# Nanobody substitutions against a Eubacteriales phage protein

Target, a phage protein from Eubacteriales: MNEFAKMIYEQWSKDNDDRNVYFQKGKELHEELQEILSYKLSEKVYMEFCESCLEVEENAFIDGFAYACKCISNGKIEFGGADHE

Starting nanobody (both chains numbered sequentially, without an antibody scheme): QVQLVESGGGLVQAGDSLRVSCAGSGFTFSDTILGWFRQAPGKEREFVASIFRYDVKLYADSVRGRFTISRDNAESMMYLQMNSLKPEDTAVYYCAALVSSSDSRGNRYSEFYWGQGTQVTVSS

Modelled complex:
Amino acid sequence: MNEFAKMIYEQWSKDNDDRNVYFQKGKELHEELQEILSYKLSEKVYMEFCESCLEVEENAFIDGFAYACKCISNGKIEFGGADHE
Amino acid sequence: QVQLVESGGGLVQAGDSLRVSCAGSGFTFSDTILGWFRQAPGKEREFVASIFRYDVKLYADSVRGRFTISRDNAESMMYLQMNSLKPEDTAVYYCAALVSSSDSRGNRYSEFYWGQGTQVTVSS
Repeated sequence: MNEFAKMIYEQWSKDNDDRNVYFQKGKELHEELQEILSYKLSEKVYMEFCESCLEVEENAFIDGFAYACKCISNGKIEFGGADHE
Repeated sequence: QVQLVESGGGLVQAGDSLRVSCAGSGFTFSDTILGWFRQAPGKEREFVASIFRYDVKLYADSVRGRFTISRDNAESMMYLQMNSLKPEDTAVYYCAALVSSSDSRGNRYSEFYWGQGTQVTVSS
């Protein structure tokens, strides 16, 4: 399940490689921090923020996909062994 | 040991296209946040574009729709394709990498590395 969900996430990510809307709040914070921090530190913080958001996105996508599959399975037909962790 | 070397800069006319390249060594390219920055004469260095895991991309508003960042992890190369160039794009373009390391105590940290830059000049 996780391998399949990851393959789907990777294809979806390639199809949606420009996600500026997801980073809008981070961009606003970055602009504020540029007035306070050195340029180098401000850019480092922003890049790490973006990367962390993508890590969360991947995990949430995989978990959400697996949960949806489990809900479909439990709704009408139960498949023994299909609910491995 | 981390090295970044830019190339491909030059003099072009407004409206032209140009591609600059960055060769990286001393780190795992596919696992690294990469980007392009630029510095115009008398101005501070500014963000242009970055590329993240799964090739997710981020662009400065001033270049969005005109510039394209990409990379070839097998060759450890990053590129910036610049289309519809304007005189305002004149700058030294720097390749950048945010490389993760561990110190001697085992603490993880990230450090920005910059290349030497390549000059792009757009005449009107």

Nothing was measured: every structure and outcome below came from computational prediction.

## Variant 1: Leu58Ile

When Leu58Ile was introduced into the starting nanobody, the initial working design, predicted binding was essentially unchanged. In the binder's CDR2, leucine had rested against target Asn20 and Tyr46, whereas isoleucine met Phe23 and Cys50. The two side chains are alike in size and hydrophobicity, which may explain the even trade. Leucine was kept.

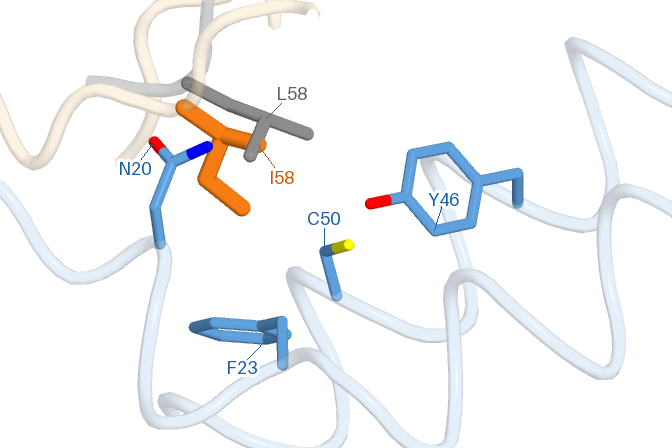
Leu58Ile near target Asn20, Phe23, Tyr46 and Cys50, with the old side chain in gray, the new one in orange and target residues in blue. The close-ups each come from a single predicted structure, whose polar contacts are dashed; only those that persist from model to model count as bonds in the text.

## Variant 2: Phe52Thr + Leu98Met

Phe52Thr + Leu98Met made the binder far inferior to the working design in predicted binding. Phe52 in CDR2 had covered target Met47, Cys50, Glu51 and Leu54, while Leu98 in CDR3 had lain against Lys44 and Glu48. The variant could not be placed reliably on the target. Replacing a broad ring with small, polar threonine plausibly removed important packing, but neither substitution was tested alone. Both were discarded.

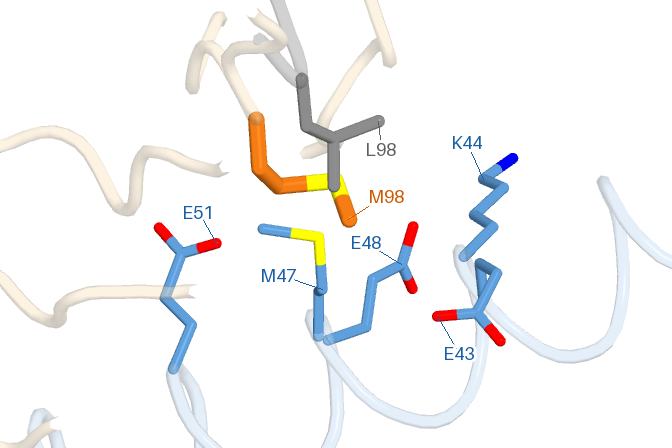
Leu98Met with target Glu43, Lys44, Met47, Glu48 and Glu51.

## Variant 3: Phe52Tyr

Compared with the working design, Phe52Tyr was computed to be positive for binding. Tyrosine covered the same target residues as phenylalanine: Met47, Cys50, Glu51 and Leu54. Target Met47 gained contact with binder Leu98 and lost it with Phe47 and Ser50. A ring with a polar tip may suit this partly nonpolar, partly charged patch, although no new hydrogen bond appeared to account for the gain. Tyr52 entered the working design.

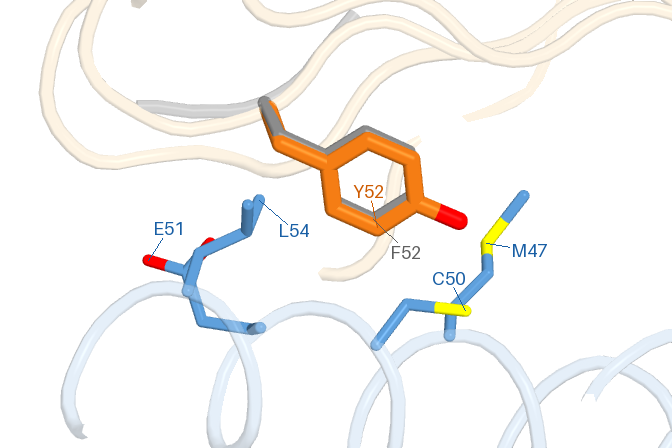
Phe52Tyr with target Met47, Cys50, Glu51 and Leu54.

## Variant 4: Leu58Ile

With Leu58Ile introduced into the Tyr52 design, modelled binding stayed about the same. Leucine now reached target Arg19, Phe23 and Cys50. Isoleucine kept Phe23 and Cys50 but missed Arg19, and binder Leu98 slipped away from target Met47. Neither loss seemed to matter much, and the working design stood.

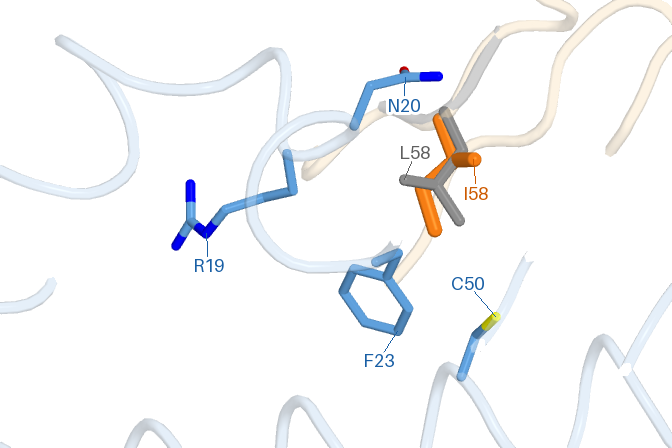
Leu58Ile with target Arg19, Asn20, Phe23 and Cys50.

## Variant 5: Leu34Ala + Phe112Met

In predicted binding, Leu34Ala + Phe112Met made the binder superior to the working design. Leu34 in CDR1 had made no consistent contact, and alanine only grazed target Met47. In CDR3, methionine retained phenylalanine's contacts with target Glu43, Lys44 and Met47 but gave up Lys40.

Flexible methionine may have fitted better among these long side chains. Position 34 usually faces the nanobody core, so alanine could instead have helped by letting the loops settle differently. The credit could not be divided, and both substitutions were carried forward.

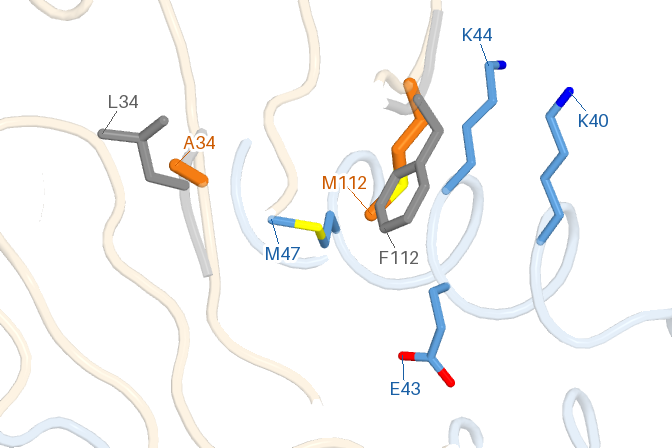
Phe112Met and Leu34Ala with target Lys40, Glu43, Lys44 and Met47.

## Variant 6: Leu58Phe

Against the working design, the computed outcome of Leu58Phe was negative for binding. The ring kept leucine's contacts with target Arg19, Phe23 and Cys50 but lost Asn20. Elsewhere, binder Arg53 lost a backbone hydrogen bond to target Glu51, and binder Trp114 left target Tyr39. A bulkier, stiffer side chain may have nudged the nanobody out of position. Leucine stayed.

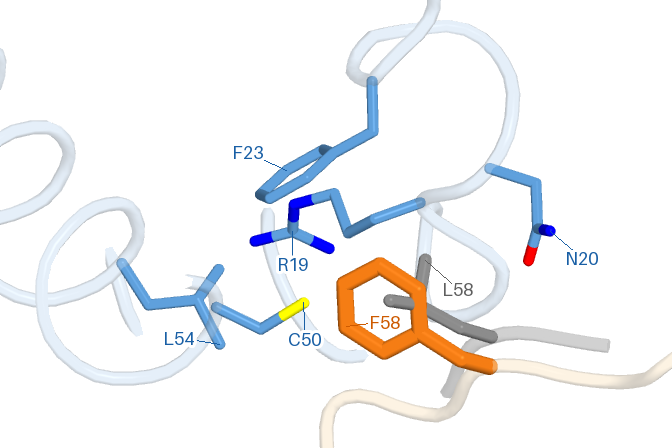
Leu58Phe with target Arg19, Asn20, Phe23, Cys50 and Leu54.

## Variant 7: Ile33Arg

When Ile33Arg was introduced, predicted binding hardly moved. Isoleucine in CDR1 had touched target Met47 and Glu51. Arginine touched only Glu51 and formed no salt bridge, despite its opposite charge. Hydrogen bonds elsewhere were both gained and lost, perhaps cancelling out. The substitution was not adopted.

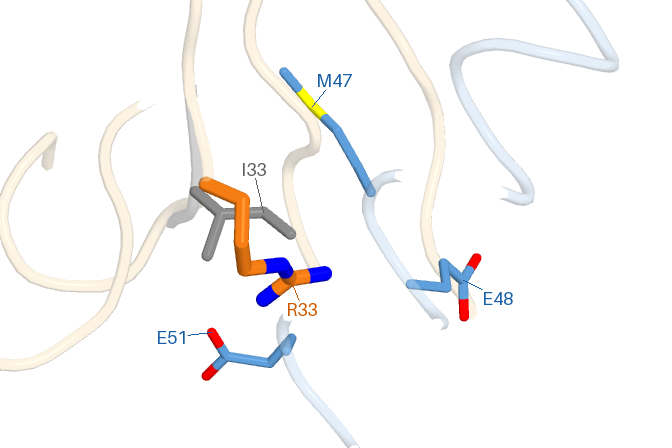
Ile33Arg with target Met47, Glu48 and Glu51.

## Variant 8: Tyr54Phe + Leu58Val

Tyr54Phe + Leu58Val left the binder far inferior to the working design in modelled binding. Both positions lie in CDR2. Phenylalanine preserved the packing against target Tyr9, Glu10 and Glu58 but, lacking a hydroxyl, lost the hydrogen bond to Glu58. The shorter valine reached only target Phe23, giving up Arg19, Asn20 and Cys50. Either loss could have been responsible, and the pair was dropped.

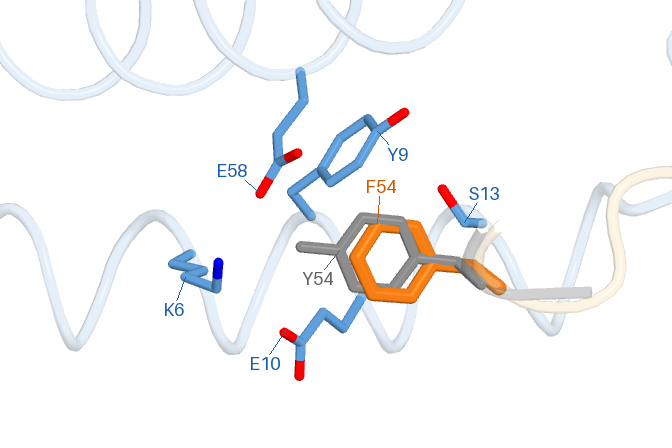
Tyr54Phe with target Lys6, Tyr9, Glu10, Ser13 and Glu58.

## Variant 9: Ala34Ile

Relative to the working design, Ala34Ile was computed to be strongly negative for binding. Like alanine, isoleucine only brushed target Met47, so direct contact did not explain the drop. Hydrogen bonds from binder Arg45 to target Tyr39 and from binder Arg53 to target Glu51 disappeared. Since the earlier designs had accommodated leucine, isoleucine's branching next to the backbone may have mattered as well as its bulk. Alanine was retained.

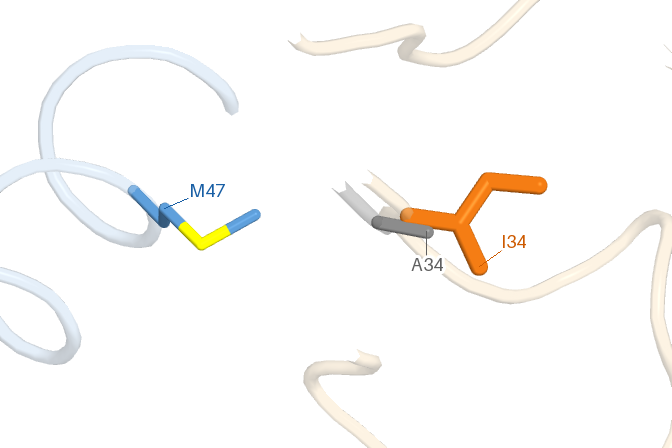
Ala34Ile with target Met47.

## Variant 10: Lys57His

Introducing Lys57His greatly weakened predicted binding. Lysine in CDR2 had formed a salt bridge with Asp17 in a target loop, while its backbone hydrogen-bonded to the backbones of Asp17 and Arg19. Histidine still touched Asp17 and kept that backbone bond, but lost the salt bridge and the bond to Arg19. Shorter and mostly uncharged, it was probably a poor partner for this acidic loop. Lysine remained.

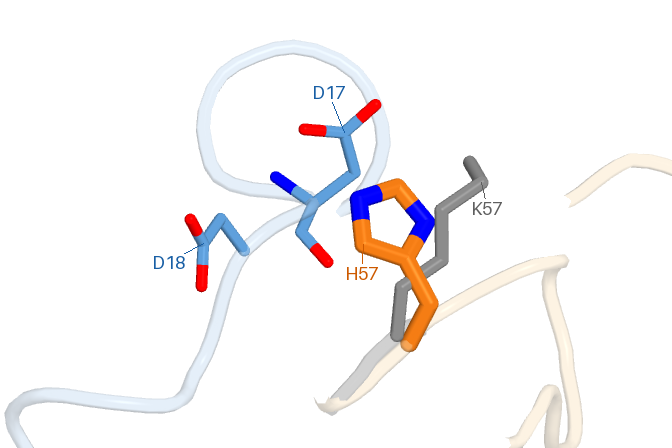
Lys57His with target Asp17 and Asp18.

## Variant 11: Val56Ala

Val56Ala made the binder superior to the working design in predicted binding. Alanine in CDR2 kept valine's contacts with target Arg19 and Leu54. Nearby, binder Tyr54 gained a hydrogen bond to target Lys6 and a backbone hydrogen bond to Ser13, although binder Arg45 lost its bond to target Tyr39. The smaller side chain may have let CDR2 sit more snugly. Ala56 joined the working design.

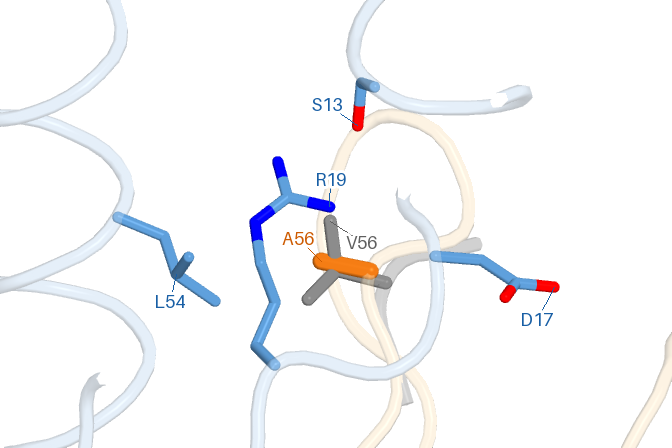
Val56Ala with target Ser13, Asp17, Arg19 and Leu54.

## Variant 12: Leu58Ile

Compared with the Ala56 working design, Leu58Ile was computed to be flat for binding. Isoleucine again held target Phe23 and Cys50 while losing Arg19, with no changes elsewhere. This suggested that a medium aliphatic side chain covering the nonpolar pair was sufficient. Leucine was left in place.

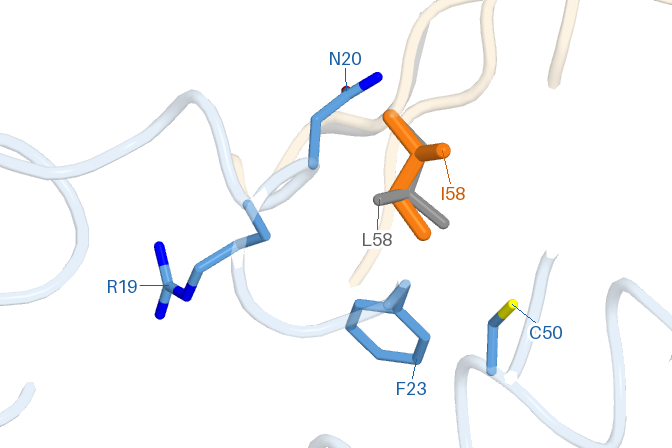
Leu58Ile with target Arg19, Asn20, Phe23 and Cys50.

## Variant 13: Tyr52Leu + Glu111Leu

When Tyr52Leu + Glu111Leu was introduced, modelled binding fell sharply. Leucine at binder position 52 still met target Cys50 and Leu54 but no longer covered Met47 or Glu51. In CDR3, Glu111 had only skimmed target Lys44, and its replacement found no lasting partner. The missing ring was the likelier cause, given its broader contact, but this variant could not separate the two. Neither was kept.

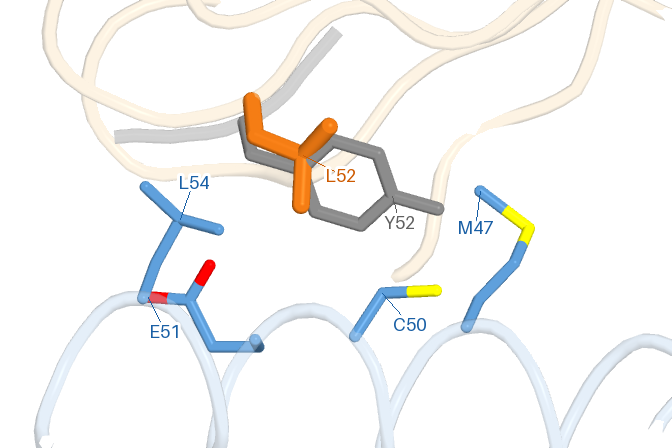
Tyr52Leu with target Met47, Cys50, Glu51 and Leu54.

## Variant 14: Tyr59Glu

In predicted binding, Tyr59Glu made the binder inferior to the working design. This CDR2 position kept its backbone hydrogen bond to target Asn20 but lost the tyrosine's contact with Asp18. Glutamate also brought negative charge toward target Asp17 and Asp18, which may have added repulsion. Tyrosine was retained.

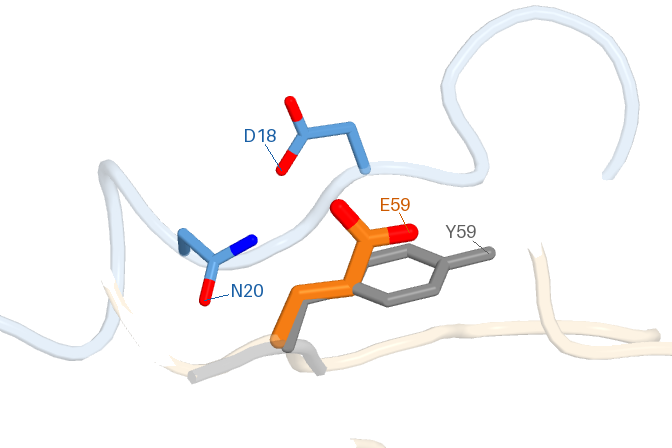
Tyr59Glu with target Asp18 and Asn20.

## Variant 15: Leu58Tyr

Set against the working design, Leu58Tyr gave a strongly negative computed outcome for binding. Tyrosine touched the same target residues as leucine, Arg19, Phe23 and Cys50, but binder Arg53 lost packing with target Glu51 and binder Trp114 with target Lys40. As with phenylalanine, the ring may have been too bulky, and its hydroxyl found no hydrogen-bond partner on the target. The variant was set aside.

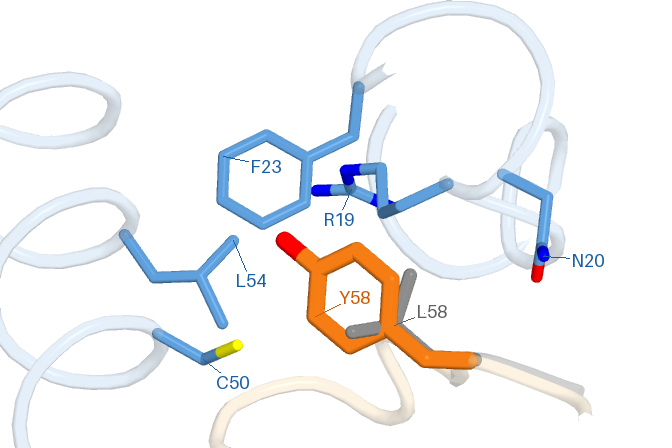
Leu58Tyr with target Arg19, Asn20, Phe23, Cys50 and Leu54.

## Variant 16: Arg53Tyr

With Arg53Tyr introduced, predicted binding was essentially unchanged. Arginine in CDR2 had lain along target Glu51, Leu54 and Glu55 and formed salt bridges with Glu51 and Glu58. Tyrosine touched and hydrogen-bonded to Glu51 alone, while binder Arg45 regained its bond to target Tyr39 and binder Asp55 met target Lys14. The salt bridges were evidently replaceable, perhaps because these gains compensated. Arginine stayed in the working design.

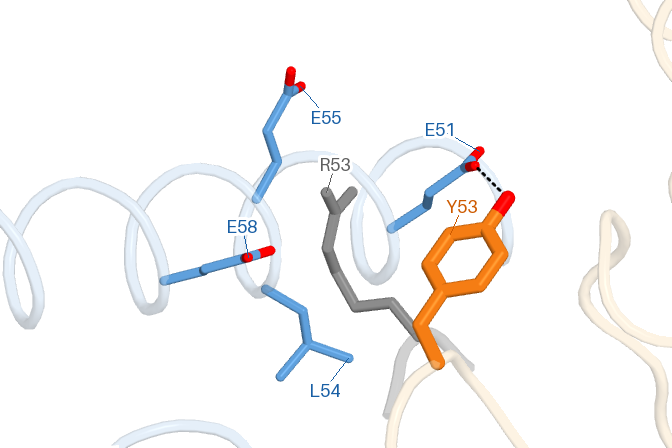
Arg53Tyr with target Glu51, Leu54, Glu55 and Glu58.

## Variant 17: Glu111Lys

Glu111Lys left the binder on par with the working design in modelled binding. Glutamate's faint contact with target Lys44 vanished, and lysine made no stable contact of its own. Tolerance of a charge reversal suggested that this CDR3 position contributed little, which also pointed toward Tyr52Leu as the cause of the drop in variant 13. Glutamate was kept.

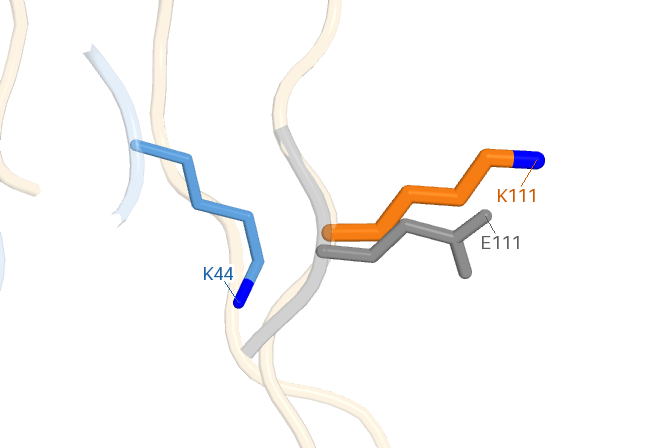
Glu111Lys with target Lys44.

## Variant 18: Ala56Arg

Versus the working design, Ala56Arg was computed to be strongly negative for binding. Alanine had nestled against target Arg19 and Leu54, but with arginine no dependable binding arrangement emerged. A long cationic side chain probably crowded the site and may have repelled Arg19, a reading consistent with alanine outperforming valine. The substitution was discarded.

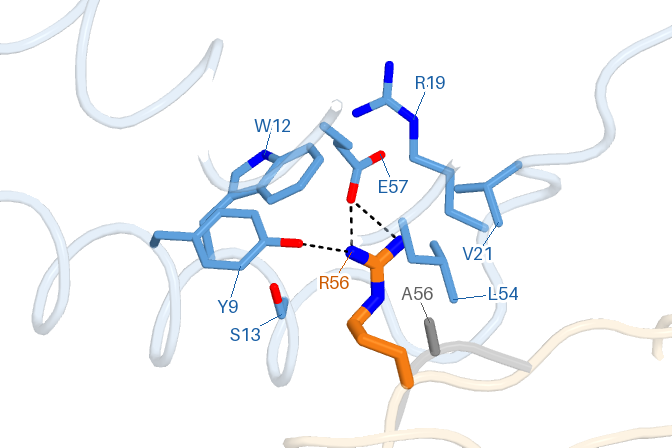
Ala56Arg with target Tyr9, Trp12, Ser13, Arg19, Val21, Leu54 and Glu57.

## Variant 19: Lys57Glu + Ser110Gln

When Lys57Glu + Ser110Gln was introduced, predicted binding was greatly weakened. The complex was too uncertain for new contacts to be read. Binder Lys57 had paired with target Asp17, whereas Ser110 in CDR3 had only lightly touched target Lys44 and Glu48. Turning a salt bridge into a meeting of like charges was the likelier cause, in line with Lys57His, though Ser110Gln could have contributed. Neither was carried forward.

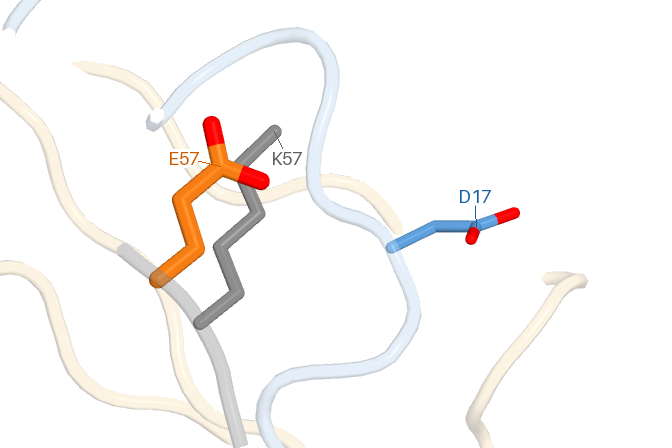
Lys57Glu with target Asp17.

## The final design

The best design overall was variant 11, which carried Leu34Ala + Phe52Tyr + Val56Ala + Phe112Met. Its interface was modelled with confidence, and its predicted binding was far better than that of the starting nanobody.

Final sequence: QVQLVESGGGLVQAGDSLRVSCAGSGFTFSDTIAGWFRQAPGKEREFVASIYRYDAKLYADSVRGRFTISRDNAESMMYLQMNSLKPEDTAVYYCAALVSSSDSRGNRYSEMYWGQGTQVTVSS

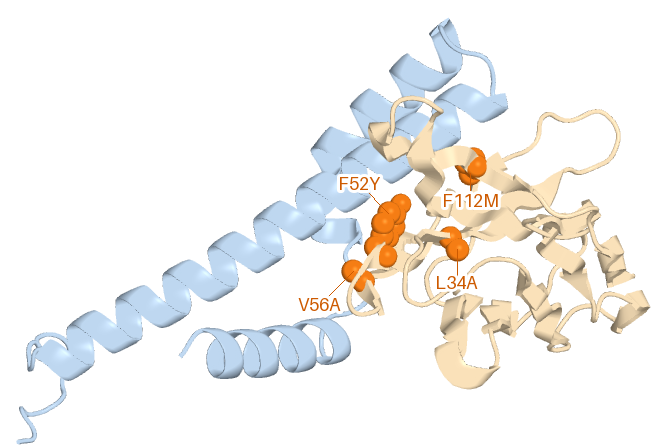
The final complex, with the target in pale blue, the binder in pale orange and side chains that differ from the start as orange spheres.

## What the predictions favored

CDR2 carried much of the interface. The predictions favored an aromatic ring at binder position 52, preferably tyrosine, across target Met47, Cys50, Glu51 and Leu54. They favored small alanine at 56, beside target Arg19 and Leu54, and leucine or isoleucine at 58, against target Phe23 and Cys50. The target's acidic loop was best served by binder Lys57 paired with Asp17 and Tyr59 beside Asp18. Binder Tyr54 hydrogen-bonded to target Lys6 and Glu58, although its hydroxyl was never tested alone.

Outside CDR2, Ala34 and Met112 were favored as a pair, with methionine lying against target Glu43, Lys44 and Met47. Binder positions 33, 53 and 111 each tolerated a very different side chain without a predicted gain.

The predictions argued against rings at binder position 58, arginine at 56, isoleucine at 34, and histidine at 57 or glutamate at 59. On the less direct evidence of paired substitutions, they also argued against losing the ring at 52 or placing a negative charge at 57.